Q: What is the target?

A: It is the UPF0301 protein PSPTO_5037 from Pseudomonas syringae pv. tomato.

Q: The target sequence is: MKKVSPSYLKHQFLIAMPHMHDENFAQTLTYVVEHNANGAMGLVINRPQSLTLADVLEQLRPELPAPKRCQEIAIHAGGPVQTDRGFVLHPSGQTFQATVDLPGGISLSTSQDVLFSIADGYGPDQNVITLGYAGWDAGQLDAEMADNAWLTCSFDPAILFDVDSDQRLDAAARRLGINLALISTQAGHA

The starting binder, a nanobody, is: QVQLQESGGGLVQAGGSLRLSCAASGHTFSNLYFGWFRQAPGKEREFVGAIDLDGDPLSYADSVKDRFTISRDNAKNTVYLEMNNLKPEDTAVYYCAAPKTANVLLFEEDDYAYWGQGTQVTVSS

Folding the sequences together gives this model.
Amino acid sequence: MKKVSPSYLKHQFLIAMPHMHDENFAQTLTYVVEHNANGAMGLVINRPQSLTLADVLEQLRPELPAPKRCQEIAIHAGGPVQTDRGFVLHPSGQTFQATVDLPGGISLSTSQDVLFSIADGYGPDQNVITLGYAGWDAGQLDAEMADNAWLTCSFDPAILFDVDSDQRLDAAARRLGINLALISTQAGHA
Amino acid sequence: QVQLQESGGGLVQAGGSLRLSCAASGHTFSNLYFGWFRQAPGKEREFVGAIDLDGDPLSYADSVKDRFTISRDNAKNTVYLEMNNLKPEDTAVYYCAAPKTANVLLFEEDDYAYWGQGTQVTVSS
């Protein structure tokens, strides 16, 4: 007999509704890494910073000039938790010292060797690099969903790897057939 | 709130095998990720491997890769560490651990909130 489990949001995107005013999440698209009875973990994927991979490499390997292409790889603000800790979303197939495989053919790496591999030309060529992550306590994301703070969108690797970060939120909304500007006029209950 | 108890340690000759068990209580077992750590005399506690909710290994330390296998049995509320081709450098106290939150970054001991008492594994040459 198949047991019906709670509706958890692991491996989905969270689209911040227009009425989301928390500055950590307003106008964000978040990839949900994990969601279960103990809480949730996500990475904001549309908040690029002026900090680049080249800047990070200059701190980690000061004796080696960073390759020029690393100047074009922005580091994202992934969320307010552990903002000095780096996270790299990338296609599966390469394993680093601290790599977790996720559903849908992607992996999450948090050791420095992934950054050196990208810099040295061994890939992964497709990546999203963040500092920090978004955390939810037990039941918190479930409660925010009940309060209509978020829309959910099924995972699409094109949103991570083929869409510019400033277009990702709208790309996720369009996959649902939704214009975010119009949602505030459609949410008519309080 | 989570209680973890390791067992199955002992003395084994190099090249041998052991299976460690970790019994968990006090929380819904199927909602927990688990990790294994070990601490050799005079060394810091080091990561061995971790397993997700569905019984898929998240990762293994390079030093044990292809020799150790983590598994879980949700019906018995038990996590296993199957150790093969043991070497003297595998001698350590082995610990089972679980995180408190839905954090999947389970590579460092600071990522874990609940710890067992440990079980001694000694590999003789």

Where is the site?

A: It spans target strands and loops around V33 to M41, R85, F87, A98 to V100, and T110. Numbering runs sequentially along each chain, without an antibody scheme. All structures and binding effects here are computed, not measured.

Q: Binder L105 rests against target M41, R85, F87 and T110, and binder F107 against target A98, T99, V100 and T110. True or false: L105Y/F107Y would outperform the starting template.

A: False, it is predicted to fall far behind, with no reliable pose. Added hydroxyls may be costly to bury in this largely nonpolar patch.

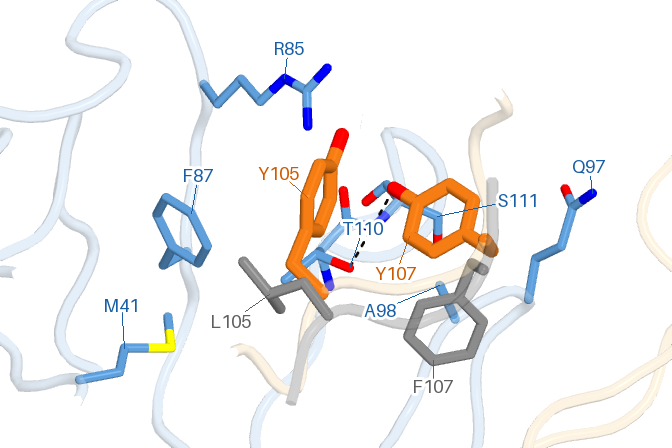
L105Y/F107Y near target M41, F87 and T110, with old side chains gray, new ones orange and target residues blue. Throughout, dashed lines are the polar contacts of just the one model drawn; the description keeps to bonds found in a majority of the models.

Q: Binder Y33 lies against target E34 and hydrogen-bonds to it, while binder T101 grazes target N38. Does the Y33A/T101V mutant gain or lose affinity?

A: It loses heavily in the prediction and cannot be placed reliably. Alanine offers neither ring nor hydroxyl to E34, a plausible cause.

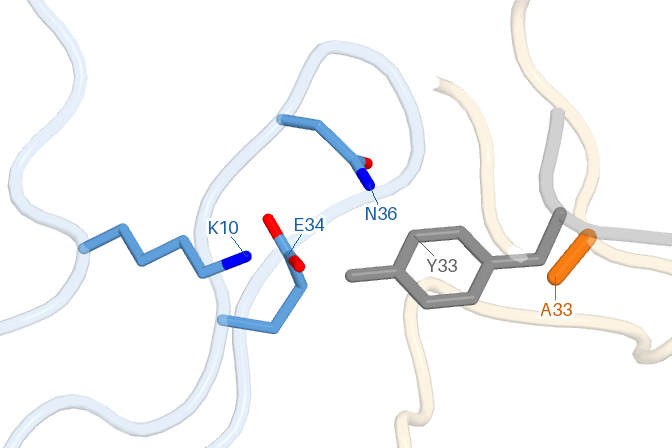
Y33A beside target K10, E34 and N36.

Q: Binder L53 brushes target E34 and N36, and binder A102 nestles against target E34, G39 and A40. Is L53F/A102P expected to increase affinity?

A: No, a large decrease is expected, and the pose is uncertain. Proline may distort CDR3 where it approaches the target closely.

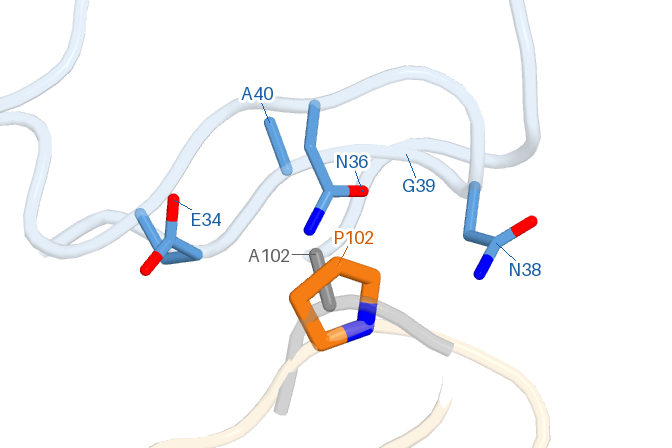
A102P beside target E34, G39 and A40.

Q: L53F/F107Y alters that same lightly touching leucine and the ring on target A98 to V100. Help, hindrance or neither?

A: A major predicted hindrance, with no dependable pose. Both replacements appear in earlier poor mutants, but never alone, so either could be responsible.

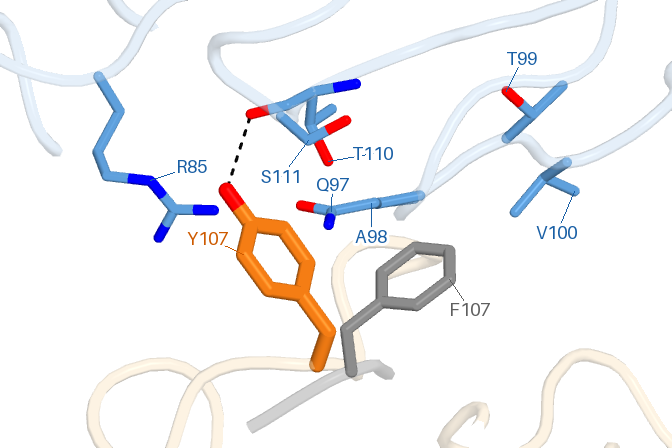
F107Y beside target A98, T99, V100 and T110.

Q: Binder L53 skims target E34 and N36, as binder K100 does target N38. Does L53N/K100T cost any binding?

A: Yes, much predicted binding is lost, and no clear pose emerges. Such faint contacts do not explain the drop.

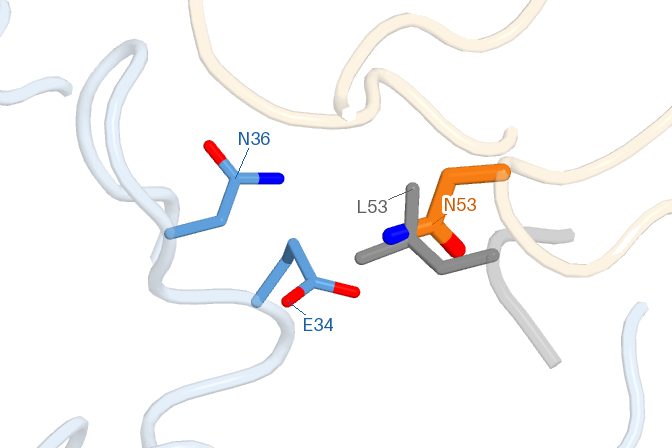
L53N beside target E34 and N36.

Q: Binder N31 hydrogen-bonds through its backbone to target N38, and binder L105 occupies the patch around target F87. True or false: N31K/L105W would outperform the template.

A: False, it is predicted to do far worse, with its placement unresolved. Tryptophan, like tyrosine, may be too bulky at 105, though the lysine could contribute.

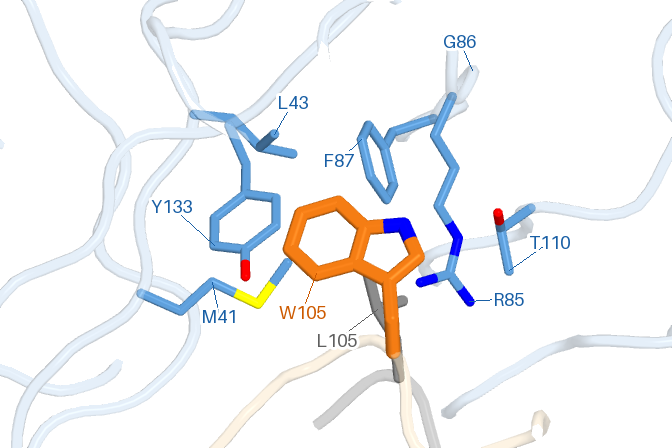
L105W among target M41, R85, F87 and T110.

Q: Binder P99 has no lasting target contact, while binder L105 meets target M41, R85, F87 and T110. Does P99L/L105V gain or lose affinity?

A: It gains predicted affinity and becomes the template. V105 keeps those partners except M41, and L99 still makes no steady contact. Binder Y33 gains a hydrogen bond to target N36, and the binder's T101 backbone gains one to target N38. Binder Y33 and L58 stop packing against target E34 and V100, respectively. A smaller side chain or the removal of proline may let CDR3 settle differently.

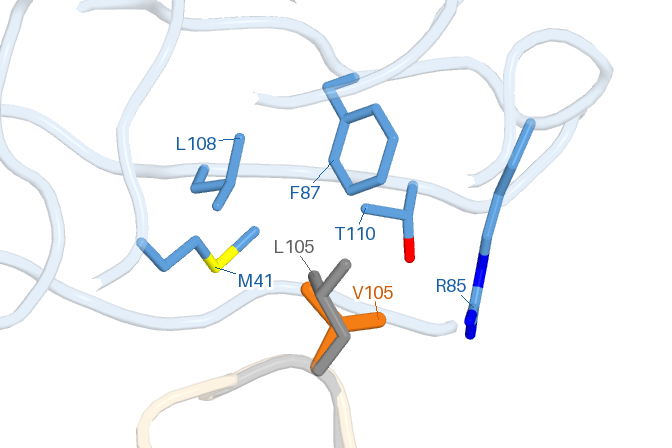
L105V among target M41, R85, F87 and T110.

Q: In this template, binder K100 leans on target N38, and binder N103 on target M41. Is K100R/N103G expected to increase affinity?

A: No, a steep decrease is expected, without a trustworthy pose. Glycine removes the side chain beside M41 and may loosen the loop.

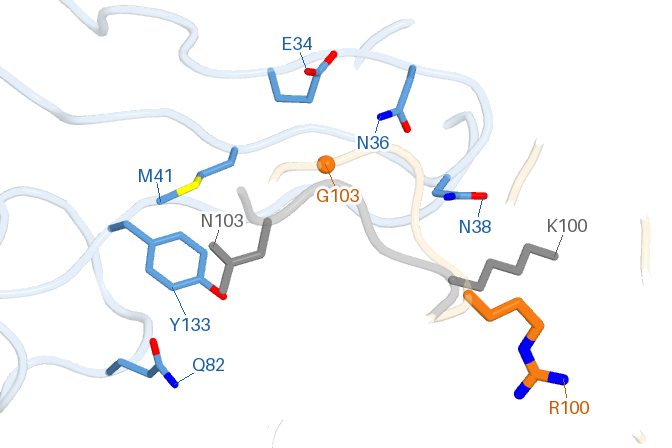
K100R/N103G near target N38, M41 and Y133.

Q: Binder K100 and T101 both meet target N38, by packing and a backbone hydrogen bond respectively. What is the verdict on K100T/T101Y?

A: A severe hindrance to modelled binding, leaving the new contacts unknown. Changing both neighbours may disturb the backbone's approach to N38.

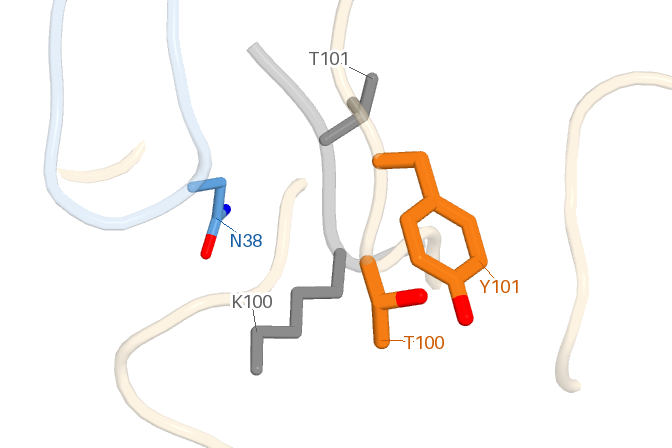
K100T/T101Y beside target N38.

Q: Binder D52 only just reaches target K10, and binder K100 rests on target N38. Does D52N/K100T cost anything?

A: Yes, predicted binding falls sharply, and the pose is undefined. Neutralising D52 may remove an attraction to K10, although every mutant so far with K100T fares badly.

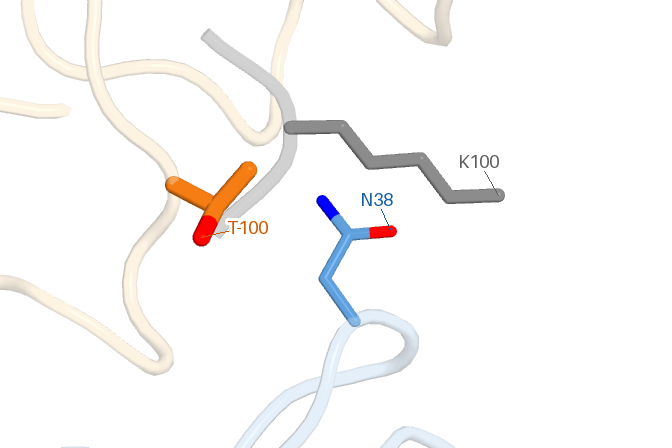
K100T beside target N38.

Q: Binder N31's backbone hydrogen-bonds to target N38, and binder Y33 bonds to target E34 and N36. True or false: N31M/Y33Q would outperform the template.

A: False, it is predicted to trail badly, with no settled pose. Glutamine can form hydrogen bonds, but probably lacks the reach and rigidity that tyrosine supplies here.

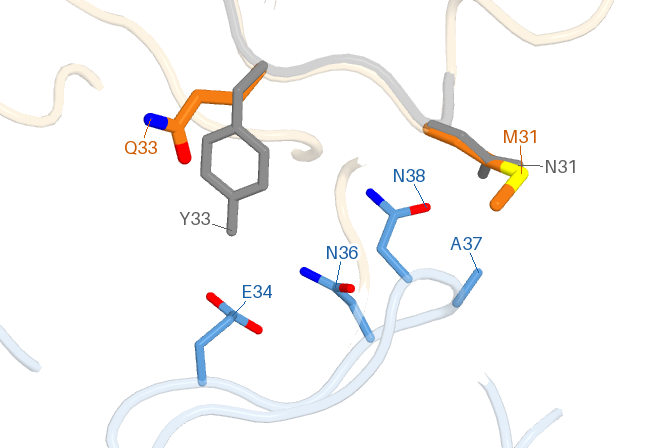
N31M/Y33Q near target E34, N36 and N38.

Q: Y33N/D111I replaces that same tyrosine and an aspartate whose starting salt bridge to target R85 is now a faint touch. Is affinity gained or lost?

A: A large loss is predicted, and the placement is unclear. Asparagine is probably too short to bridge target E34 and N36.

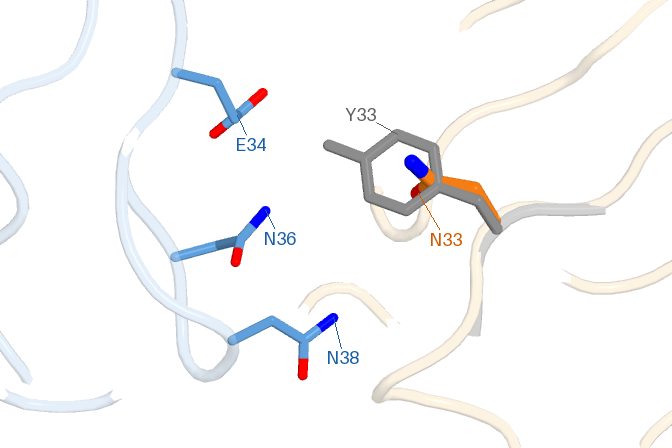
Y33N beside target E34, N36 and N38.

Q: Binder N31 bonds to target N38, and binder A102 fits against target G39 and A40. Is N31Q/A102F expected to increase affinity?

A: No, a large decrease is expected, with no credible pose. A phenyl ring probably cannot fit where alanine's methyl sits.

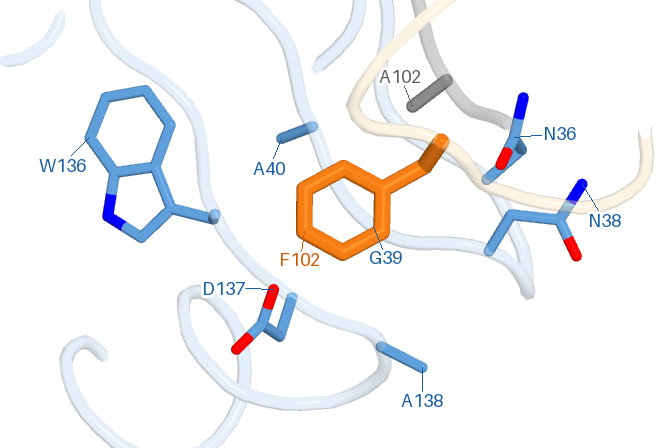
A102F near target G39, A40 and W136.

Q: Binder F34 makes no persistent target contact, while binder F107 covers target A98 and V100. Does F34M/F107V help, hinder or neither?

A: It greatly hinders predicted binding, and the contacts cannot be assigned. Valine may cover too little of the patch, or methionine may disturb the nanobody's own packing.

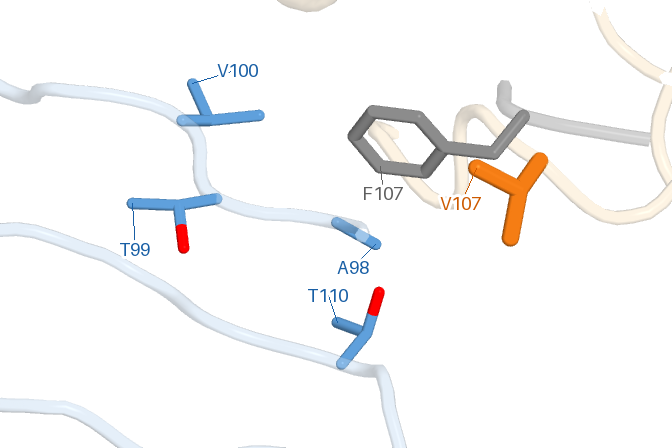
F107V beside target A98, T99, V100 and T110.

Q: Binder L99 has no regular target partner, and binder V105 touches target R85, F87 and T110. Does L99I/V105I cost any binding?

A: No, it gains predicted binding and becomes the template. I105 packs against target L108 and T110, while I99 remains without steady contact. Binder K65, in the framework, gains a hydrogen bond to target T95. Isoleucine's extra carbon may reach L108 without aromatic bulk, though position 99 could contribute by shaping the loop.

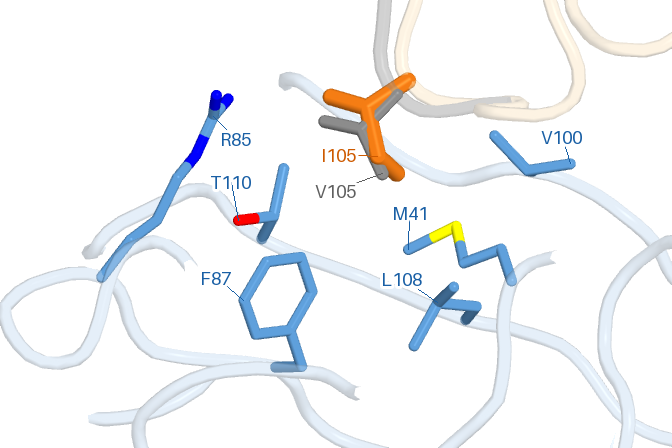
V105I among target F87, L108 and T110.

Q: Binder D54 forms a salt bridge with target K10, and binder K100 now brushes target N38. True or false: D54A/K100R would outperform the template.

A: False, it is predicted to bind far worse, with no firm pose. Losing the salt bridge is a plausible cause, but K100R also appears in another poor mutant.

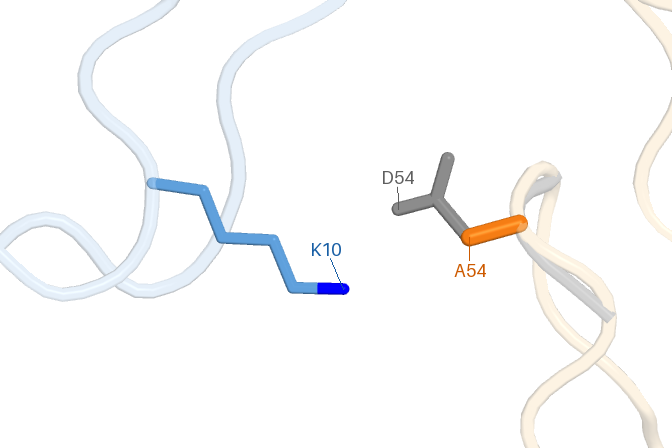
D54A beside target K10.

Q: Which design is best overall?

A: The one carrying P99I/L105I relative to the start. It is predicted to bind far better than the starting nanobody, with moderate confidence in its interface.

Its sequence is: QVQLQESGGGLVQAGGSLRLSCAASGHTFSNLYFGWFRQAPGKEREFVGAIDLDGDPLSYADSVKDRFTISRDNAKNTVYLEMNNLKPEDTAVYYCAAIKTANVILFEEDDYAYWGQGTQVTVSS

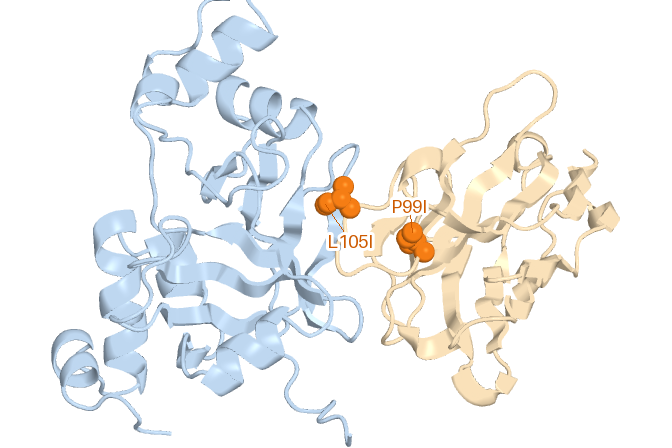
The whole final complex, with the target pale blue, the binder pale orange and side chains differing from the start as orange spheres.

Q: What does this target want from a binder?

A: The predictions favor a snug, largely nonpolar CDR3. That means a branched aliphatic residue at binder 105 against target L108 and T110, and phenylalanine at 107 over target A98 to V100. Binder V104 sits against target V33, E34 and V100, and the small binder A102 against target G39 and A40. Both improved mutants also have an aliphatic residue at binder 99.

Around this core, they favor polar partners. Binder Y33 hydrogen-bonds to target E34, binder N103 to target Y133, and the backbones of binder N31 and T101 to target N38. The acidic binder residues D52 and D54 pair with target K10.

They disfavor aromatics at binder 105, tyrosine or valine at 107, proline or bulk at 102, and replacing binder N31, Y33, L53 or K100. Because every mutant pairs two replacements, each single-position preference remains an inference.